# Reading the interface between a minibinder and an oxidoreductase domain

The starting design is a 77-residue minibinder made of strands followed by a helix, and the model cannot place it on the target with confidence. That target is a bacterial protein containing a pyruvate/ketoisovalerate oxidoreductase catalytic domain. All structures and binding outcomes here are computed predictions, not measurements.

Target sequence: MKNKLKNKMKEVNNILIVGLGGQGVLLASDVISIAAFKSGYDIKKSEVHGMSQRGGSVTTHIRFGSKIYSPLIKRGEADFILTLKNSEIGRVKDFLSGDGKIISVPEGLLDKLENKKTLNIAMIGILSKYLNISIDIWEKVIKETVPLKFQQLNLEAFEIGREGEFFIG

Starting binder: MKIKKIVSEEPPFKVEDGDSLIEMKDNLITITNLDTGKVEEELHVHGGFAPAEIDDEDLAFDLFVQLAEEFLDFLEN

Backbone model:
């Protein structure tokens, strides 16, 4: 398998995750944050919650690299926007950098998952192809962060996302 | 600069942007709508470098103001 990330050296990686309450946005941000930490990166993250909306938008900012100063991504500086609910992209689209990528839930992905609650981990599988973090670290962190009885389901979801050929815009 | 009024330069830090109160206590920044009294938004900060972790209160307040401006900017459409 080619390492597509060998040729994309960045001092800072800016990942914005957006979704709705109950979709596991915070677990996804924890998995990414811990994986980056175990790979030797400095990391900061933050979470935005709207208090006036029941079941409303959840947004996380994840920044990792050699040295991170601010926990918030500025407009035009997101390297990746990862969405767990595609209708939420419009709220954060202006954060995307000129070379940034939107990782949307692909058509057909949910149908491939044995449990649709593993969508968040499958989406990390897609994202993982673009980050300089080893697959062994991703798998170890997933095992350590999800409940024991769901470890195999989530490892399978991660592989489905990572090994799938999905269009990334 | 969106901040219009400084309410407290000592912890918990407080500033106003029109009808909104922006306050930081520990690692939590809240935006309260002054007309309704309701907390509208929360920002939870992780990974060190929170203003509350800085010994110099003037520097800590300046960083709070910077974070508040960035948070307000994130919330704009």
């Amino acid at each position: 398998m080619k390492n597509k990330l060998k040729n994309k050296m960045k001092e800072v990686n800016n990942i914005l995750i957006v979704g709705l309450g109950g979709q596991g946005v915070l677990l996804a941000s924890d998995v990414i944050s811990i994986a980056a930490f175990k790979s030797g990166y400095d990391i900061k993250k933050s979470e935005v919650h709207g208090m006036s909306q029941r079941g409303g938008s959840v947004t996380t900012h994840i920044r990792f690299g050699s040295k991170i100063y601010s926990p918030l991504i500025k407009r035009g500086e997101a390297d990746f926007i990862l969405t767990l609910k595609n209708s939420e992209i419009g709220r954060v689209k202006d954060f995307l950098s000129g070379d940034g990528k939107i990782i949307s839930v692909p058509e057909g992905l949910l149908d491939k998952l044995e449990n649709k609650k593993t969508l968040n981990i499958a989406m990390i599988g897609i994202l993982s192809k673009y980050l300089n973090i080893s697959i062994d670290i991703w798998e170890k962190v997933i095992k350590e962060t999800v409940p024991l009885k769901f470890q195999q389901l989530n490892l399978e979801a991660f592989e489905i996302g990572r090994e799938g050929e999905f269009f990334i815009g | 600069m969106k901040i219009k009024k400084i309410v407290s330069e000592e912890p918990p830090f407080k500033v106003e942007d029109g009808d909104s109160l922006i306050e930081m206590k520990d690692n939590l920044i809240t935006i309260t709508n002054l007309d309704t009294g309701k907390v509208e938004e929360e920002l939870h900060v992780h990974g060190g470098f929170a203003p509350a972790e800085i010994d110099d209160e003037d520097l800590a307040f300046d960083l709070f103001v910077q974070l508040a401006e960035e948070f307000l900017d994130f919330l704009e459409n």

Each mutant is built on the best design so far, called the reference, and compared with it. Its replacements carry forward only if it becomes the new reference.

## Asp73Pro

Binder Asp73 lies in the helix and has no dependable contacts. What does proline do here?

Result: Predicted affinity decreases, though neither design is placed reliably. Proline lacks a backbone NH and may disturb the helix.

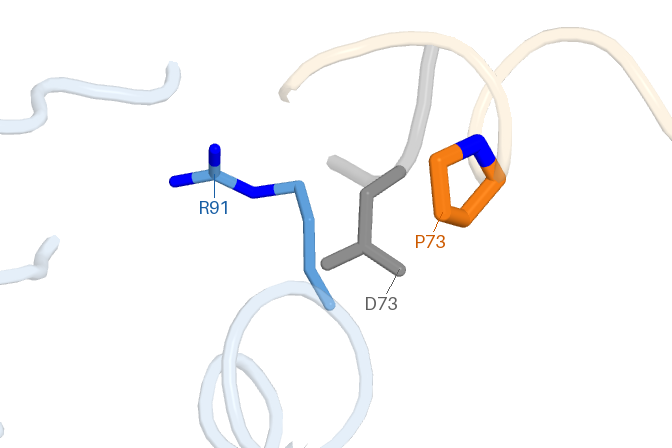
Asp73Pro near target Arg91, with the old binder laid onto the new pose, the old side chain gray, the new one orange and target residues blue. The close-ups each come from a single predicted structure, whose polar contacts are dashed; the description keeps to bonds found in a majority of the models.

## Phe71Ile and Leu75Ala

Both binder residues are helical, with no established partners. How do smaller nonpolar side chains fare?

Result: The pair is expected to hurt binding. Placement remains uncertain, so contacts offer no explanation.

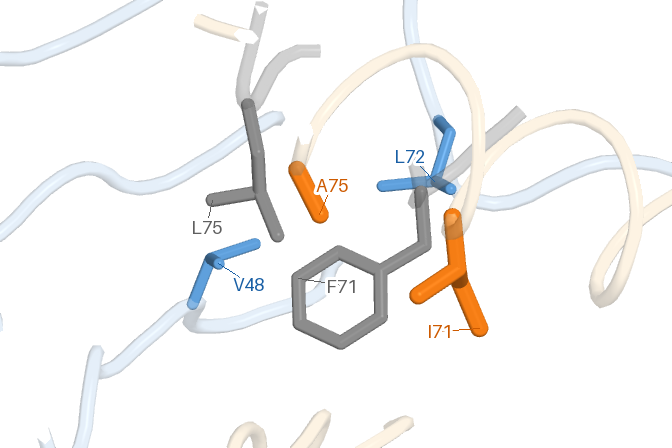
Phe71Ile and Leu75Ala with target Val48 and Leu72.

## Asn77Gln

Asn77 ends the binder chain and has no reliable partner. Does a longer amide matter?

Result: Predicted binding is essentially unchanged, and the arrangement is still unresolved.

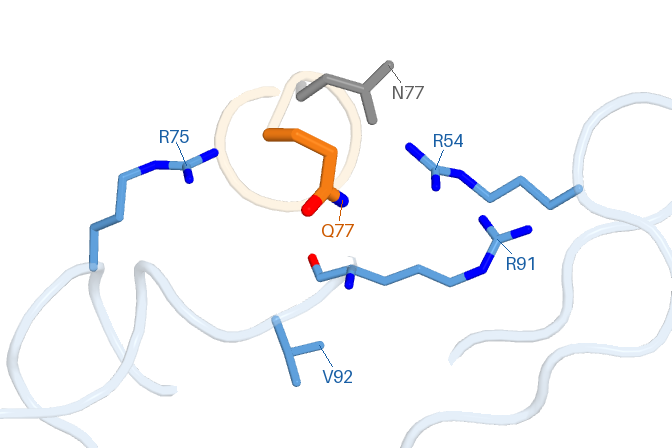
Asn77Gln with target Arg54, Arg75, Arg91 and Val92.

## Glu41Trp

Glu41, in the binder's fifth strand, also lacks defined contacts. What follows when an acid becomes a large aromatic?

Result: Predicted affinity increases, and this mutant becomes the reference. The binder now has a credible position, with Trp41 against target Val48, His49 and Gly50. Glycine leaves backbone exposed, which the broad indole ring plausibly covers well.

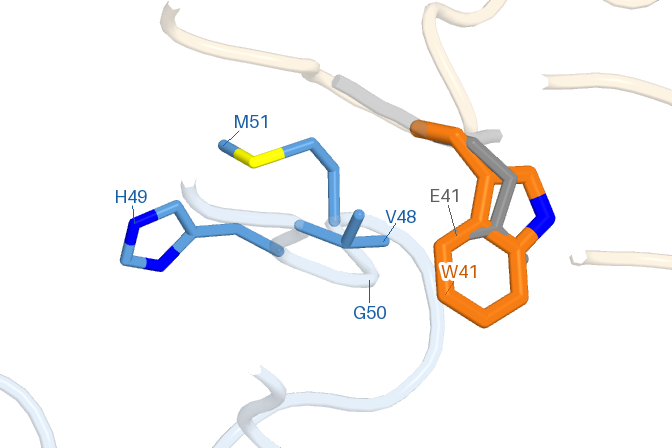
Glu41Trp with target Val48, His49, Gly50 and Met51.

## Glu42Gln

Binder Glu42 forms a backbone hydrogen bond with the backbone of target His49 and rests against target Met51. Does its charge matter?

Result: Predicted binding holds steady. Gln42 keeps both contacts, neither of which should need a charge, while binder Asp73 stops resting on target Arg75.

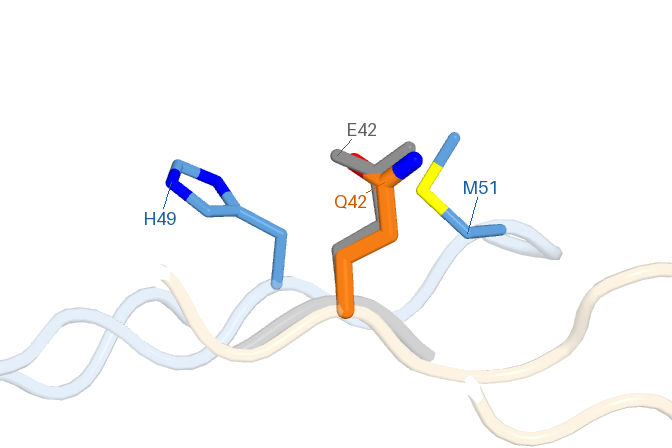
Glu42Gln with target His49 and Met51.

## Val45Ile, Leu67Gln and Asn77His

Binder loop residue Val45 touches target Pro71, helical Leu67 touches target Pro71 and Leu72, and Asn77 hydrogen-bonds to target Arg75. What do these replacements do together?

Result: Predicted affinity hardly moves. Ile45 and Gln67 still reach Pro71, but Gln67 loses Leu72, and His77 only grazes target Arg75, Arg91 and Asp94. The lost contacts appear dispensable.

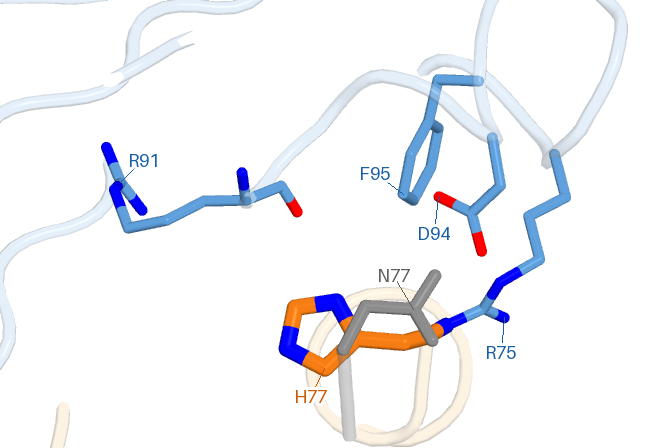
Asn77His with target Arg75, Arg91, Asp94 and Phe95.

## Phe49Val, Leu67Lys and Phe71Leu

Binder Phe49, in a loop, lies against target Lys44. Leu67 meets target Pro71 and Leu72, and Phe71 meets target Val48. How does trading two rings for aliphatic groups and adding a charge turn out?

Result: Predicted affinity decreases sharply, and the binder can no longer be placed reliably. Lost aromatic surface or a lysine beside nonpolar residues could be responsible, but the effects cannot be separated.

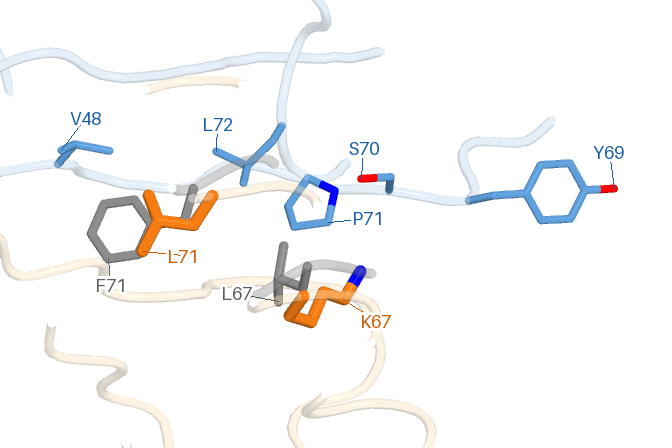
Leu67Lys and Phe71Leu with target Val48, Tyr69, Ser70, Pro71 and Leu72.

## Leu43Ser and Val45Ile

Leu43, in the binder's fifth strand, contacts target Ser46 and Leu72, while Val45 contacts target Pro71. What happens when one shrinks and the other grows?

Result: The pair is predicted to impair binding, and the placement becomes uncertain. Ile45 was tolerated in an earlier combination, so the likelier cause is serine, too small and polar to cover Leu72.

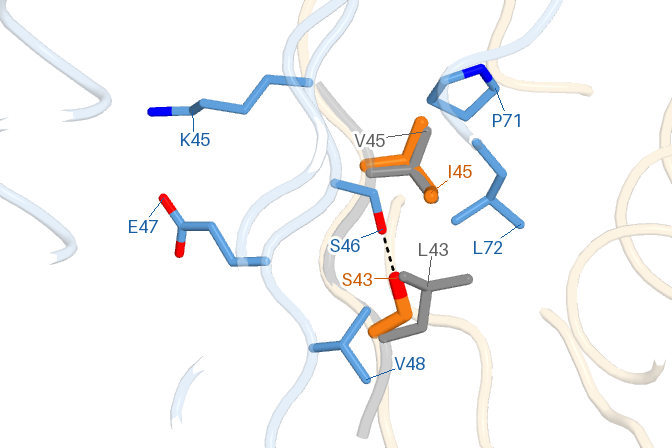
Leu43Ser and Val45Ile with target Lys45, Ser46, Glu47, Val48, Pro71 and Leu72.

## Lys38Glu, Trp41Glu and Phe74Glu

Binder loop residue Lys38 has no lasting partner, and Trp41 covers target Val48, His49 and Gly50. Helical Phe74 sits among target Val48, Thr59, His61, Val92 and Phe95. What do three glutamates do?

Result: Predicted binding is reduced, with no dependable arrangement left. The mutant undoes Glu41Trp and puts a charge where a largely nonpolar pocket held a ring. Either could account for the decline.

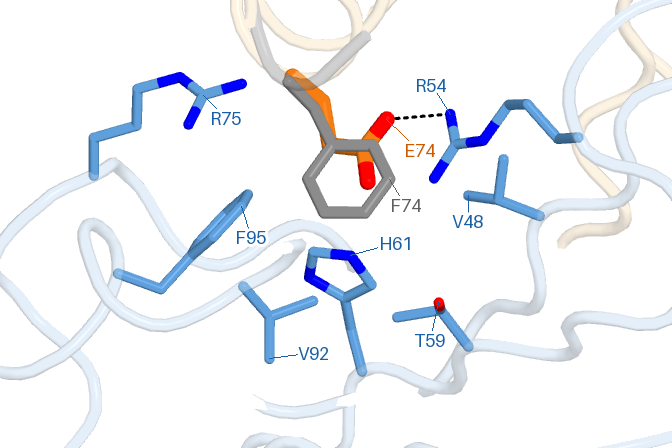
Phe74Glu with target Val48, Arg54, Thr59, His61, Arg75, Val92 and Phe95.

## His46Asp and Phe74Tyr

Binder loop residue His46 pairs with the backbone of target Lys45 and hydrogen-bonds to target Glu47. Phe74 fills its pocket. How are an acid and an added hydroxyl received?

Result: Predicted binding is about the same. Asp46 keeps Lys45 but loses Glu47. Tyr74 retains target Val48, His61 and Phe95, loses Thr59 and Val92, and makes a backbone hydrogen bond to Arg75. Binder Asp73 loses its salt bridge to that arginine. Keeping a ring in the pocket may be enough.

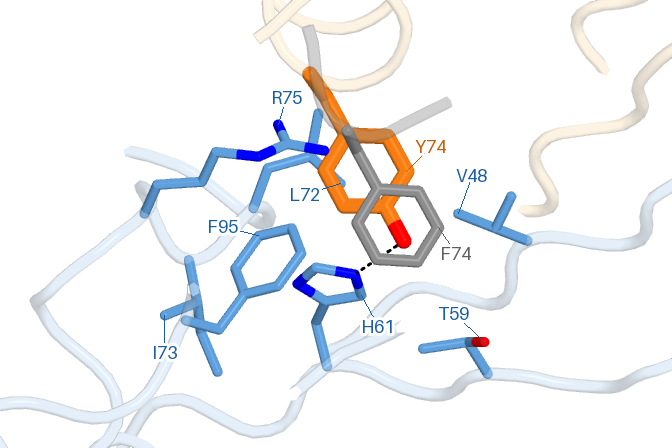
Phe74Tyr with target Val48, Thr59, His61, Leu72, Ile73, Arg75 and Phe95.

## His44Phe

Binder His44, in the fifth strand, pairs backbone to backbone with target Glu47. What does a nonpolar ring change?

Result: No real shift in affinity is predicted. Phe44 keeps the pairing and leans on target Glu47 and His49, while the bridge from binder Asp73 to target Arg75 disappears. The backbone probably does the main work here.

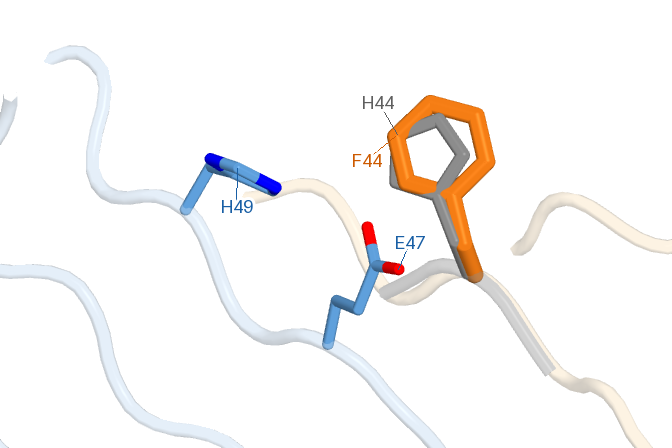
His44Phe with target Glu47 and His49.

## Val39Thr and Asn77Tyr

Binder loop residue Val39 brushes target Met51, and Asn77 hydrogen-bonds to target Arg75. What comes of two hydroxyl-bearing replacements?

Result: They are expected neither to help nor to hurt. Thr39 still skims Met51, Tyr77 finds no stable partner, and binder Gly47 gains a backbone hydrogen bond to target Lys44. Again, the terminal bond to Arg75 seems optional.

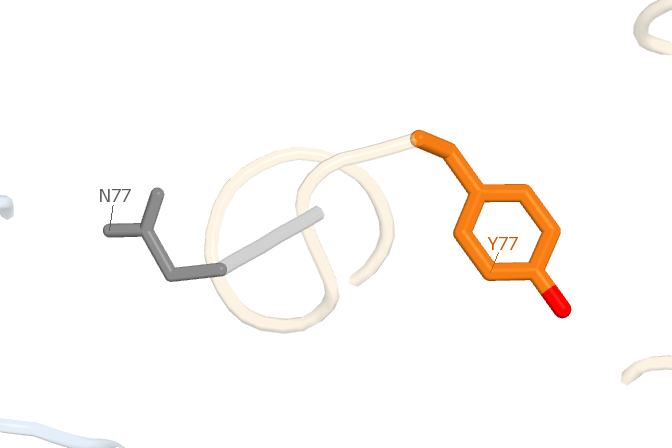
Asn77Tyr, with the old binder laid onto the new pose and no target residue near enough to draw.

## Lys38Glu, Gly47Asp and Asn77Gln

Binder Lys38 has no regular contact, loop residue Gly47 grazes target Ile43 and Lys44, and Asn77 bonds to target Arg75. How do two acids and a longer amide fare?

Result: Predicted binding is improved, making this the new reference. Glu38 hydrogen-bonds to target Ser52, Gln77 to the backbone of target Arg91, and Asp47 remains peripheral. Target Arg75 trades its bridge with binder Asp73 for a backbone hydrogen bond from binder Glu76. The new bonds may help, as may extra negative charge near a basic surface, but no single replacement can be credited.

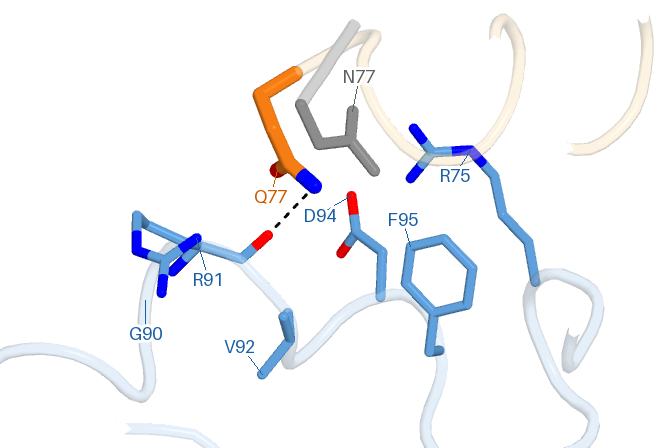
Asn77Gln with target Arg75, Gly90, Arg91, Val92, Asp94 and Phe95.

## Glu42Met and Gln77Arg

Binder Glu42 pairs with target His49 and touches Met51, while Gln77 bonds to the backbone of target Arg91. What do methionine and arginine make of these sites?

Result: Predicted affinity stays level. Met42 keeps the pairing and lies against both target residues, while Arg77 has no steady partner. Binder Glu76 gains a salt bridge to target Arg75 but nears the like-charged Asp94, and binder Glu38 loses its bond to target Ser52. Gains and losses may cancel.

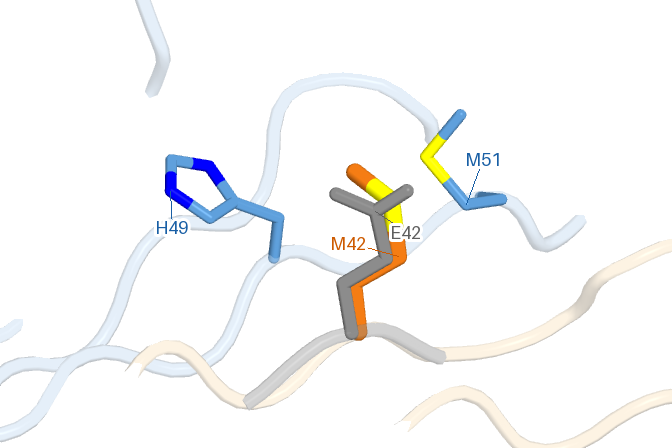
Glu42Met with target His49 and Met51.

## Val39Trp, Trp41Tyr and Phe74Ser

Binder Val39 skims target Met51 and Ser52, Trp41 now spans target Val48, His49, Gly50 and Arg54, and Phe74 occupies its pocket. What does redistributing the aromatic bulk do?

Result: This combination is expected to reduce affinity. Trp39 only brushes Met51. Tyr41 hydrogen-bonds to Arg54 and keeps Gly50, but loses Val48 and His49. Of the pocket residues, Ser74 touches only target Phe95. Reduced burial at 41 and 74, both of which give up Val48, is a likely cause.

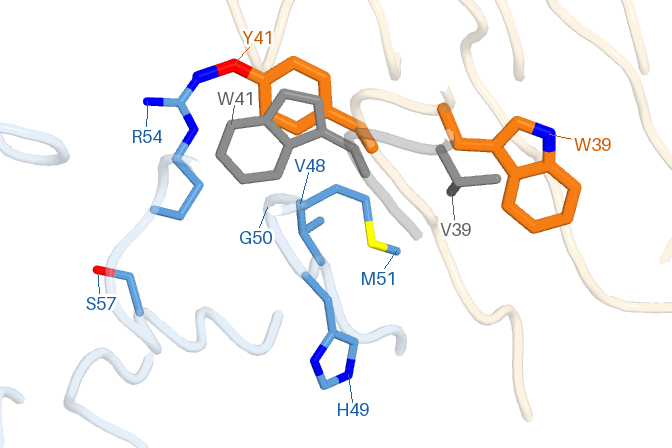
Trp41Tyr and Val39Trp with target Val48, His49, Gly50, Met51, Arg54 and Ser57.

## Leu43Gln and Gln77Lys

Binder Leu43 rests on target Leu72, and Gln77 bonds to target Arg91. How do an amide and an amine serve in their places?

Result: Predicted affinity falls steeply, and the model loses confidence in the placement. Position 77 has accepted varied residues, including a positive one, so suspicion falls on Gln43. Like serine, it offers a polar group to a nonpolar partner.

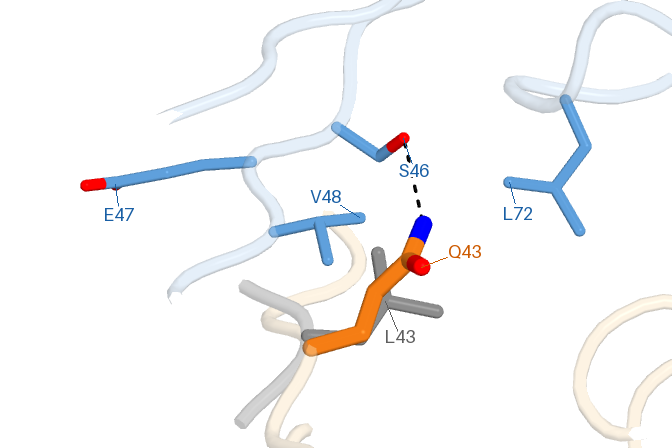
Leu43Gln with target Ser46, Glu47, Val48 and Leu72.

## Asp17Tyr and Met24Gln

Asp17 and Met24 lie in the binder's second and third strands, and neither keeps contact with the target. What effect do replacements here have?

Result: The pair is expected to enhance affinity greatly, and it becomes the reference. Neither new residue engages the target steadily. Binder Val45 even loses target Pro71, and binder His46 its backbone pairing with target Lys45. Contacts do not explain the gain, although an effect on the binder's own fold is possible.

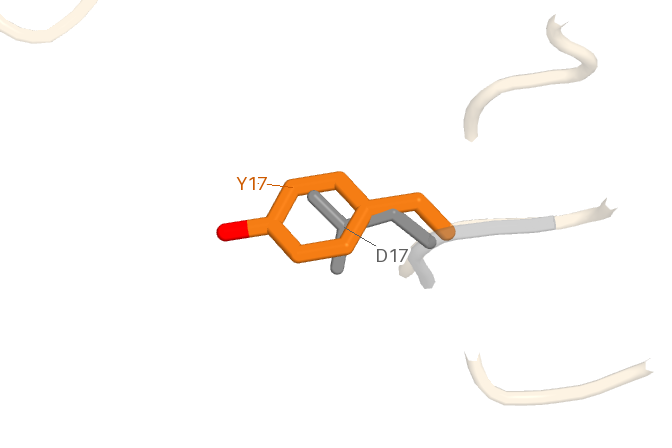
Asp17Tyr, with no target residue near enough to draw.

## Glu40Leu and Leu67Met

Binder Glu40, in the fifth strand, pairs with the backbone of target Met51, and Leu67 touches target Pro71. What do these nonpolar replacements bring?

Result: Predicted binding is greatly reduced. Yet both contacts persist, the two lost in the previous mutant return, and binder Phe49 gains target Ser70. The contacts leave this drop unexplained.

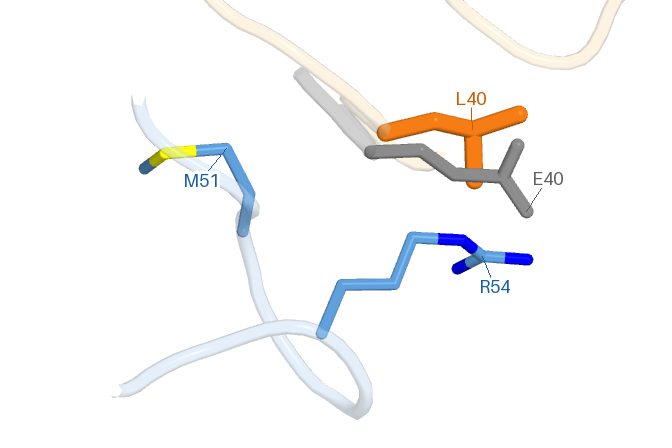
Glu40Leu with target Met51 and Arg54.

## What this target wants from a binder

The best design carries Asp17Tyr, Met24Gln, Lys38Glu, Glu41Trp, Gly47Asp and Asn77Gln. It has a confidently modelled interface and far better predicted binding than the start.

Its sequence: MKIKKIVSEEPPFKVEYGDSLIEQKDNLITITNLDTGEVEWELHVHDGFAPAEIDDEDLAFDLFVQLAEEFLDFLEQ

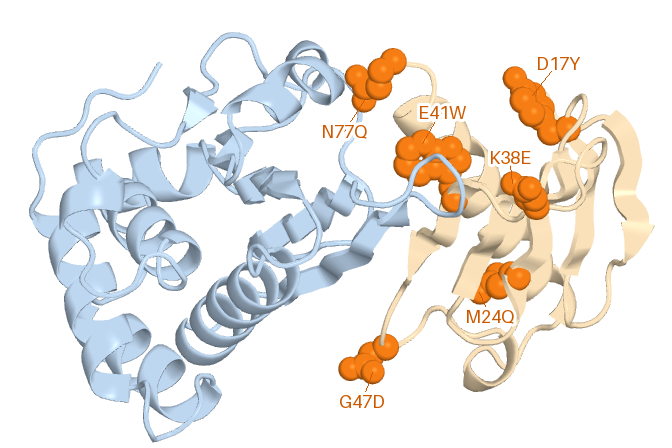
The whole final complex, with the target pale blue, the binder pale orange and side chains that differ from the start as orange spheres.

The predictions favor a binder strand that pairs through positions 40, 42 and 44 with the backbone of target Met51, His49 and Glu47. Side chains at 42 and 44 can vary. Between the paired positions, the predictions favor tryptophan at 41, over target Val48 to Gly50 and Arg54, and a nonpolar residue such as leucine at 43, against target Leu72.

From the binder's helix, they favor an aromatic ring at 74 in the pocket lined by target Val48, Thr59, His61, Val92 and Phe95. Binder Phe49, Leu67 and Phe71 add nonpolar contacts and are sensible to keep, though none was tested alone. Binder position 77 is permissive. Tyr17 with Gln24, and Glu38 with Asp47 and Gln77, are supported only as groups.

The predictions argue against polar residues at binder position 43, small or charged ones at 74, a return to glutamate at 41, proline at 73, and Leu40 combined with Met67. Apart from positions 41 and 73, these warnings come from combined replacements, so they are inferences to test one at a time.